The target is a cupin type-2 domain-containing protein from an unclassified member of the Methanomicrobiales, and the binder is a nanobody (VHH). The site takes in a short helix near the target's N-terminus, the loop and strands that follow, and a stretch near the C-terminus. All structures and binding outcomes here come from a predictive model, and none has been measured.

Target sequence: MDIQNLFRRVEEAPVDQKTGIRITRITGDEHFSLFAAEIAPQTKLRPHYHESGIEIYQIIEGTGTMKTGRQENGTPVWSEEFPVSRGDCFTIKEGMVHQLANHGSEPLMAAFICPPSHLEGDRFFIA

Starting nanobody: DVQLQASGGGSVQAGGSLRLSCVASQNLFIYVPMGWYRQVPGSQRERVALIFDDNIKYAGSVEGRFTISRDNAKNSIYLQMNNLKPEDSAVYYCRANMADEYWGQGTQVTVSS

Folding the sequences together gives this model.
């Protein structure tokens, strides 16, 4: 059994200097992997979707906003926007365009479970 | 910004070997999925090889002939291409998947019969 600490693993991950975001795999296998992201204040992920499989999110620390919708010709068409905070859990379904954003002054930490392909070849950015 | 610079392409006869290199401008280590893709004009880029943590994957058409590797001290990944075939001719691109995705400028590989 391989025990990993989510906070330490994220602290070791490189910051994407363009976005101010850390994302890395914590544990799992080729079918399901647990990932975690630390999103700096005033920072948002690029909108994207995945063709196969879901993502199960858990907000670990902080607050933010999750936008969801569809894409039309490479442009997001937003349907819903939810405030999210520590302890919130939700599912991003196949094909659902989503964007997690931190509009606050504290880091936002989220964990999510998905096929590892979602951080490999099955991640399609829009806009 | 993360910048990726691919090199090592060239012309070689069928059966030959080439080694591609991709140098990243920042330390990506084992935390970031990286890989090699290739593109023939008029087609979409196809994944050739992927390395992420301990996981390595290859396209079926190159398995057993190509080897991806990583040198974290040099912020680099490599693609050793052995037993090259004319159908391996393409522009080869390296890719890094962080919060955003980053692509190298590409390096041409041409394999003659």
């Amino acid at each position: 059994m391989d025990i990993q600490n989510l906070f330490r693993r994220v602290e070791e991950a490189p910051v994407d200097q363009k976005t101010g975001i850390r994302i890395t795999r914590i544990t799992g296998d080729e079918h399901f992997s647990l990932f975690a992201a630390e999103i700096a204040p005033q920072t948002k992920l690029r909108p994207h979707y995945h063709e196969s499989g879901i993502e199960i999110y858990q907000i670990i620390e902080g607050t933010g906003t999750m936008k969801t919708g569809r894409q039309e010709n490479g442009t997001p068409v937003w349907s819903e926007e939810f405030p999210v905070s520590r302890g919130d859990c939700f599912t991003i379904k196949e094909g659902m365009v989503h964007q997690l954003a931190n509009h606050g002054s504290e880091p936002l930490m989220a964990a999510f479970i998905c096929p590892p392909s979602h951080l490999e070849g099955d991640r399609f950015f829009i806009a | 910004d993360v910048q990726l610079q691919a090199s090592g392409g060239g012309s070689v006869q069928a059966g030959g070997s080439l080694r591609l290199s991709c140098v990243a401008s920042q330390n990506l280590f084992i935390y970031v999925p990286m890989g090699w893709y290739r593109q023939v004009p008029g087609s979409q880029r196809e994944r050739v090889a992927l390395i992420f943590d301990d996981n390595i994957k290859y396209a079926g058409s190159v398995e057993g002939r190509f080897t991806i590797s990583r040198d974290n001290a040099k912020n680099s990944i490599y693609l050793q291409m052995n037993n090259l075939k004319p159908e391996d001719s393409a522009v080869y691109y390296c890719r890094a998947n962080m919060a955003d995705e980053y692509w190298g400028q590409g390096t041409q590989v041409t394999v003659s019969s």

Numbering runs sequentially along each chain, with no antibody scheme, and every mutation is in the nanobody.

The first round pairs I30K in CDR1 with F52L in CDR2. Ile30 only grazes target Arg9, while Phe52 rests against target Phe35 and Glu120. Owing to this pair, the predicted complex strengthens, and the variant becomes the best design so far. Lys30 makes a backbone hydrogen bond to target Arg9, Leu52 lies against target Arg25, and framework Arg47 gains a salt bridge to target Glu120. The smaller leucine may let the loops settle differently, but neither mutation can be credited alone.

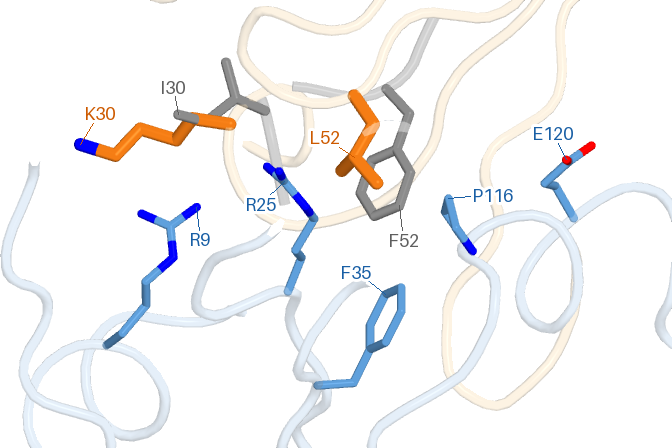
F52L and I30K near target Arg9, Arg25, Phe35 and Glu120, with old side chains gray, new ones orange and target residues blue. These views use one predicted model apiece and draw its polar contacts as dashes; the text follows the consensus of the predictions, so the two can differ.

Next is Y31F in CDR1. Tyr31 sits against target Glu12, Ala13, Pro14 and Thr24, and its backbone hydrogen-bonds to Thr24 and Arg25. My reading of the prediction is that Y31F leaves binding about unchanged, so it is not kept. Phe31 preserves all these contacts, which suggests the hydroxyl is dispensable.

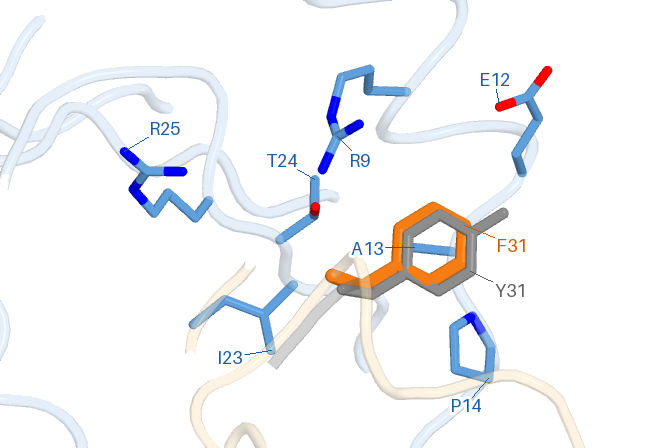
Y31F beside target Glu12, Ala13, Pro14, Thr24 and Arg25.

The following round combines Y31F with N97D and M98G in CDR3. Besides the Tyr31 contacts, this involves Asn97, which leans on target Leu119 and Glu120, and Met98, which covers target Pro14 and Asp16 and bonds through its backbone to Arg123. In this variant, predicted recognition of the target is far poorer, and it is dropped. No reliable binding pose emerges. Since Y31F alone is tolerated, suspicion falls on the CDR3 changes or on the combination.

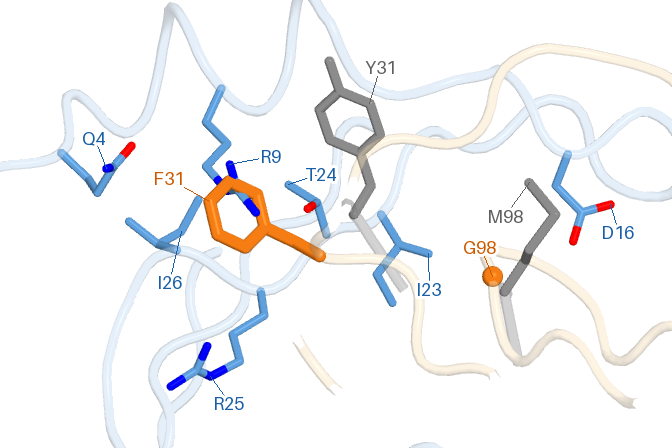
Y31F and M98G laid onto the earlier design's pose, near target Arg9, Asp16, Ile23 and Thr24.

L28S, D53R and Y102P change all three CDRs together. Leu28 touches target Pro14, Asp53 forms a salt bridge with target Arg25, and Tyr102 lies along target Asp16 and Lys18, hydrogen-bonding to both. The variant behaves in the model as a severely compromised binder and is discarded. It cannot be placed confidently on the target. Arg53 would face another positive charge, and proline cannot reproduce the tyrosine's hydrogen bonds, but the blame cannot be divided.

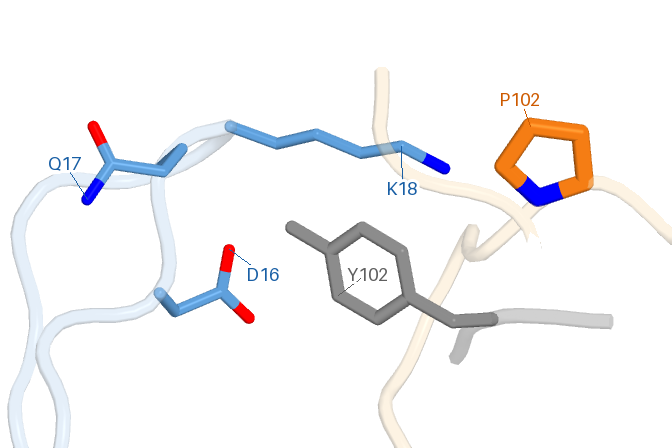
Y102P laid onto the earlier design's pose, beside target Asp16, Gln17 and Lys18.

Now comes M98G alone, removing the side chain that covers target Pro14 and Asp16. Owing to M98G, the modelled complex weakens, so Met98 stays. Gly98 retains the backbone bond to target Arg123, but the packing is gone, and neighbouring Ala99 lets go of target Asp16. The methionine probably both fills space and steadies the loop. This loss is smaller than the triple mutant's, so M98G alone does not account for that result.

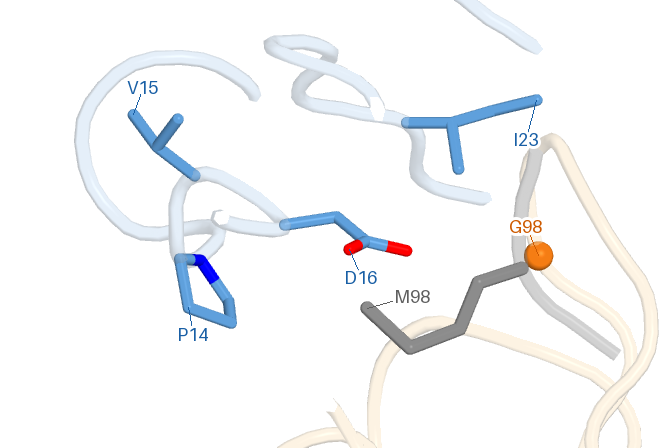
M98G near target Pro14, Val15, Asp16 and Ile23.

Another round puts Y31F and N97D together with M34A. Tyr31 sits on the target's Glu12 to Pro14 stretch, Asn97 meets target Leu119 and Glu120, and Met34 in CDR1 has no lasting target contact. Going by the prediction, my guess is that the trio strengthens binding, and all three mutations are carried forward. Asp97 keeps its packing and adds a salt bridge to target Arg123, while Phe31 sits as the tyrosine did. The new charge pair is a plausible cause, though Ala34 could act indirectly on the loop's shape.

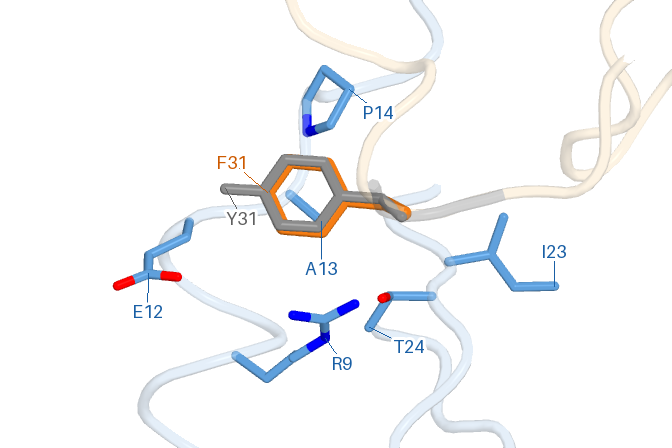
Y31F among target Arg9, Glu12, Ala13, Pro14 and Thr24.

K30T, F31Y and N55S follow. Lys30 bonds through its backbone to target Arg9, with their positive charges close together. Phe31 occupies its usual patch, and Asn55 in CDR2 touches target Glu30. In this variant, predicted recognition is intact at about the same level, and the best design so far stands. Thr30 keeps the backbone bond without the repulsion, Tyr31 also reaches target Arg9, and Ser55 hardly meets target Glu30. Asp97 loses its salt bridge, so small gains and losses may cancel.

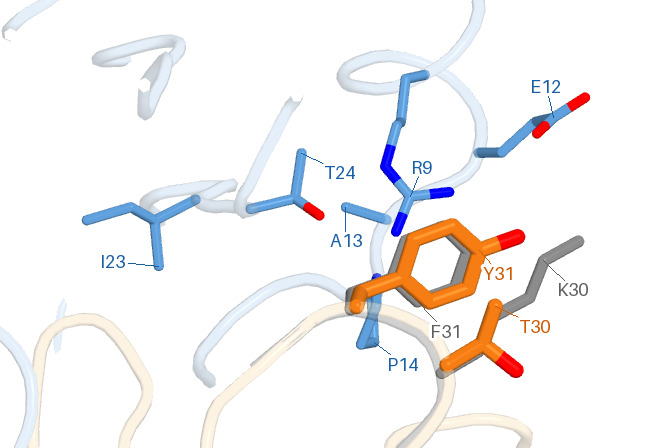
F31Y and K30T near target Arg9, Glu12, Pro14 and Thr24.

V32Q changes a CDR1 valine that rests on target Ile23. Variant V32Q behaves as a far poorer binder in the prediction and is not kept. Gln32 hydrogen-bonds to the backbone of Ile23, but the hydrophobic contact disappears, and binder Gln26 comes away from target Pro14. The likely lesson is that a new hydrogen bond does not pay for putting a longer, polar side chain where a compact, greasy one fits.

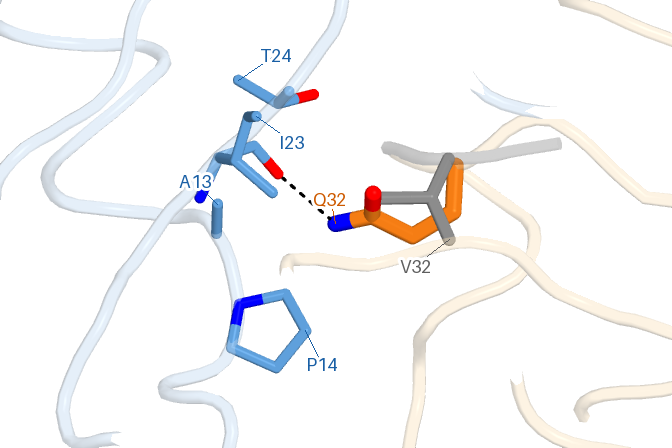
V32Q beside target Ala13, Pro14, Ile23 and Thr24.

The next round has N27I, K30R and D100F. Asn27 in CDR1 brushes target Pro14, Lys30 has its backbone bond to target Arg9, and Asp100 in CDR3 forms salt bridges with target Lys18 and Arg46. Owing to these mutations, the predicted complex weakens sharply, and the set is dropped. There is no trustworthy pose to inspect. Phenylalanine gives up the salt bridges and adds a rigid ring, but this round cannot show whether that is the problem.

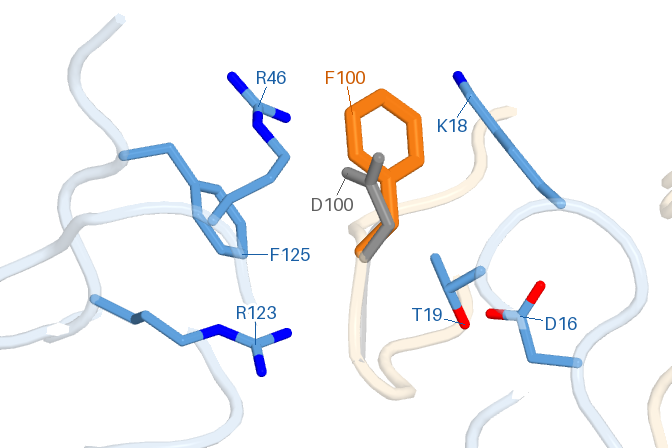
D100F near target Lys18, Thr19, Arg46 and Phe125.

P33R, L50I and A99V are then tried together. Pro33 in CDR1 fits against target Leu119 and Glu120, Leu50 in CDR2 just reaches target Glu120, and Ala99 in CDR3 nestles against target Thr19 and Ile21. My take from the model is that this set greatly weakens binding, so none of it is kept. The model finds no convincing way to dock the variant. Both Arg33 and Val99 add bulk where small residues touch the target, so crowding is a reasonable suspicion.

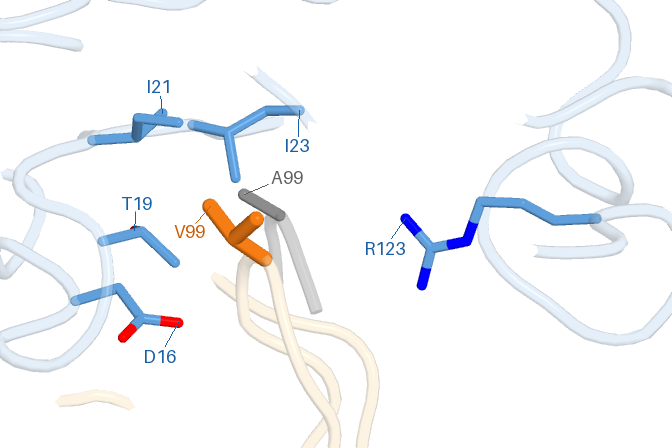
A99V near target Asp16, Thr19, Ile21 and Ile23.

N55D puts a negative charge on the CDR2 residue that touches target Glu30. In the N55D variant, predicted recognition is better, making it the best design so far. Asp55 forms a salt bridge with target Arg25, joining binder Asp53 there, and Leu52 gains a backbone hydrogen bond to the same arginine. That attraction apparently outweighs having the like-charged target Glu30 nearby.

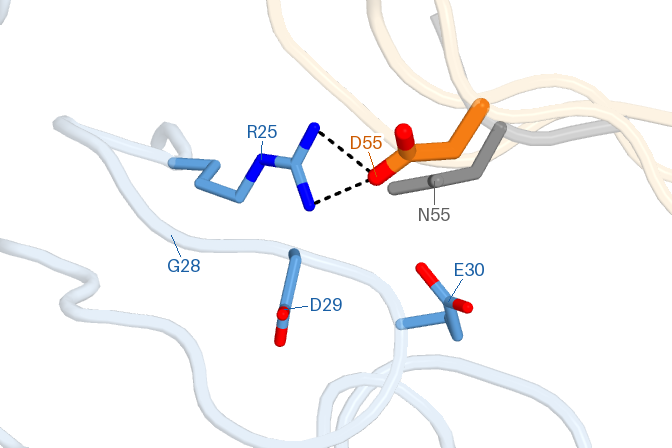
N55D beside target Arg25, Gly28, Asp29 and Glu30.

F31H and D100L come next. Phe31 contacts target Arg9, Glu12, Ala13, Pro14 and Thr24, while Asp100 pairs with target Arg46. The variant behaves as an improved binder in the model, and both mutations are kept. His31 holds most of the ring's contacts and hydrogen-bonds to target Thr24, and Lys30 gains a salt bridge to target Glu12. Leu100 trades its charge pair for packing against target Lys18, Thr19, Arg46 and Phe125. Lysine and arginine have long hydrocarbon stems, so a basic patch can plausibly suit a leucine, although either mutation could be driving the gain.

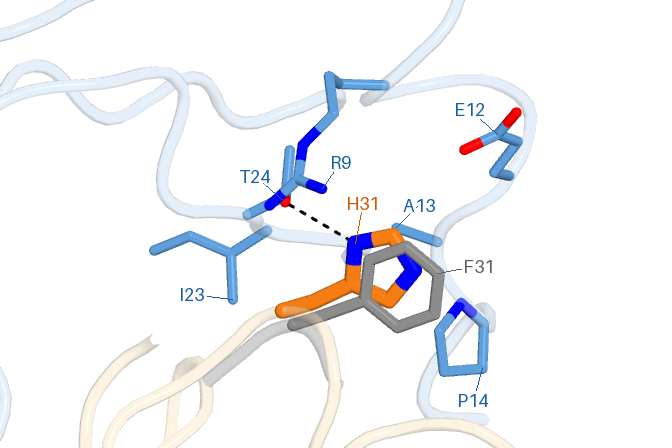
F31H among target Arg9, Glu12, Ala13, Pro14 and Thr24.

R95N shortens the CDR3 arginine that hydrogen-bonds to the backbone of target Glu120. Owing to R95N, the computed complex weakens, and Arg95 stays. Asn95 makes no stable contact with the target, and Met98 slips off target Asp16. Asparagine can donate hydrogen bonds too, but it is probably too short to reach.

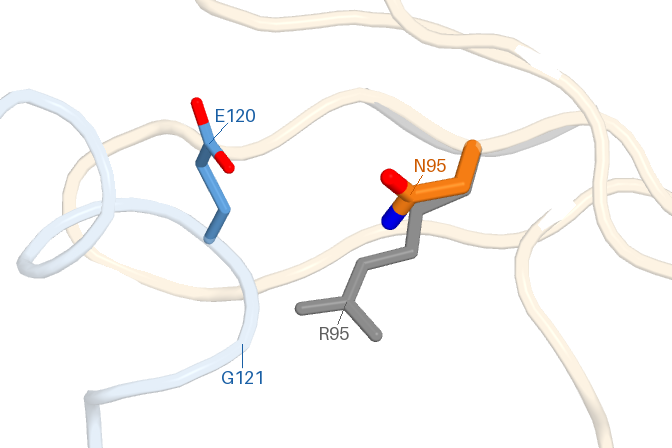
R95N near target Glu120 and Gly121.

Then R95D is paired with D97N. Arg95 has that same bond to target Glu120, and Asp97 lies against target Leu119 and Glu120. My guess from the prediction is that the pair weakens binding, and it is not adopted. Asn97 packs as the aspartate did, while Asp95 has no persistent hold on the target. Losing the arginine's reach would explain both results at position 95, though D97N may contribute here.

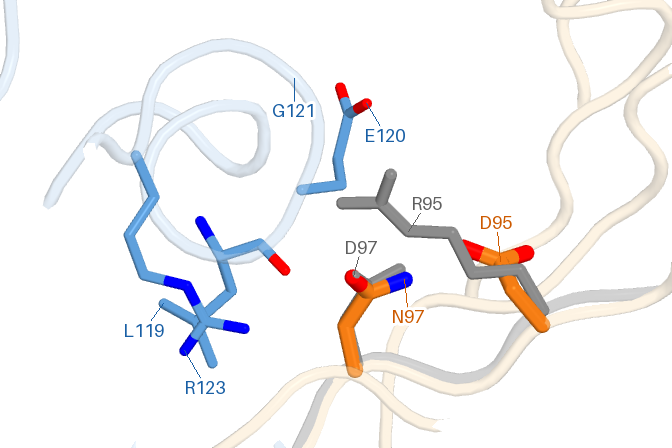
D97N and R95D near target Leu119, Glu120, Gly121 and Arg123.

K30R is tried by itself. Lys30 now has both its backbone bond to target Arg9 and a salt bridge to target Glu12. In the K30R variant, predicted recognition is essentially unchanged, so the lysine stays. Arg30 makes the same interactions, including the close approach to Arg9's positive charge. Either basic residue seems to serve, which makes K30R a less likely culprit in the earlier round with N27I and D100F.

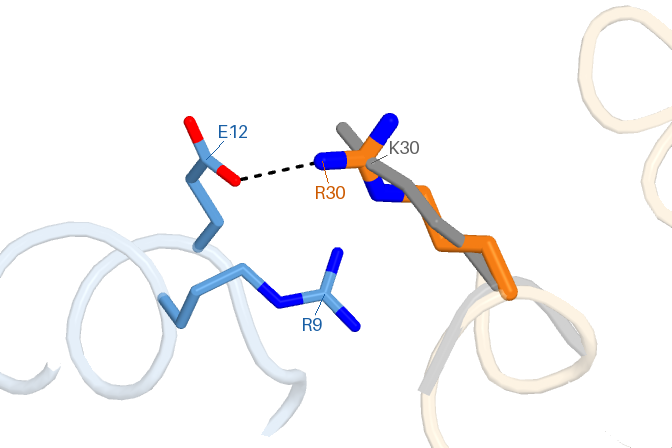
K30R beside target Arg9 and Glu12.

L52F and D53N change adjacent CDR2 residues. Leu52 lies against target Arg25 and bonds to it through the backbone, while Asp53 forms salt bridges with target Arg9 and Arg25. The variant is predicted to behave as a badly compromised binder and is set aside. Phe52 reaches target Phe35 and Pro116 but loses the backbone bond, and Asn53 offers Arg25 a hydrogen bond in place of a charge pair. Asp55 loses its own salt bridge to that arginine too. Extra packing apparently cannot replace this charged network, though the two mutations are not separated.

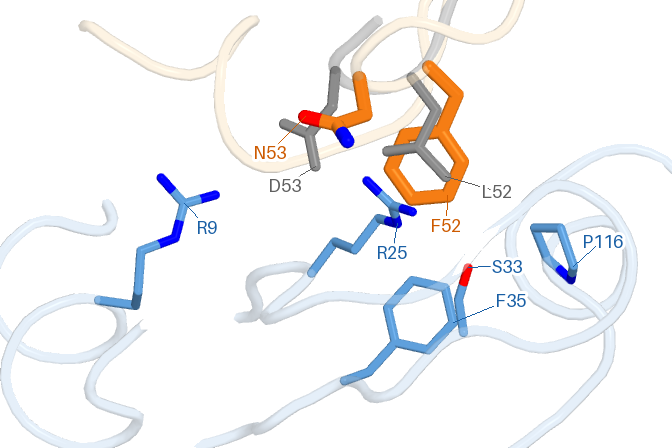
L52F and D53N near target Arg9, Arg25, Phe35 and Pro116.

The best design overall is the one from the F31H and D100L round, carrying I30K, Y31H, M34A, F52L, N55D, N97D and D100L relative to the start. It is predicted to bind far better than the starting nanobody, with a confidently modelled interface.

Final nanobody: DVQLQASGGGSVQAGGSLRLSCVASQNLFKHVPAGWYRQVPGSQRERVALILDDDIKYAGSVEGRFTISRDNAKNSIYLQMNNLKPEDSAVYYCRADMALEYWGQGTQVTVSS

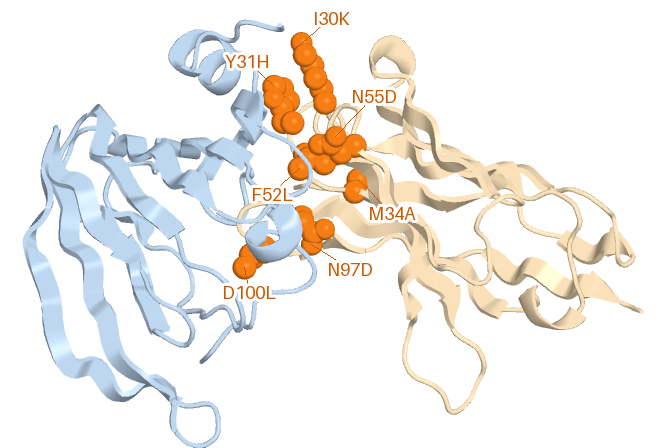
The whole final complex, with the target pale blue, the nanobody pale orange and side chains that differ from the start as orange spheres.

So what does this target want? In CDR1, the predictions favor a ring at 31 against target Glu12 to Pro14 and Thr24, with tyrosine, phenylalanine and histidine all accommodated. They favor a compact hydrophobic residue at 32 against target Ile23, while position 30 is more forgiving. In CDR2, they favor acidic residues at 53 and 55 around target Arg25, with leucine at 52 beside them.

In CDR3, they favor the long reach of Arg95 to the backbone of target Glu120 and the packing of Met98 on target Asp16. Asp97 against target Leu119 and Glu120, and Leu100 between target Lys18 and Phe125, also fit, though both come from combined changes.

The clearest things to avoid are glutamine at 32, a short side chain at 95 and glycine at 98. On the weaker evidence of grouped mutations, the predictions also argue against removing the negative charge at 53, enlarging Pro33 or Ala99, and putting phenylalanine at 52 or 100 or proline at 102.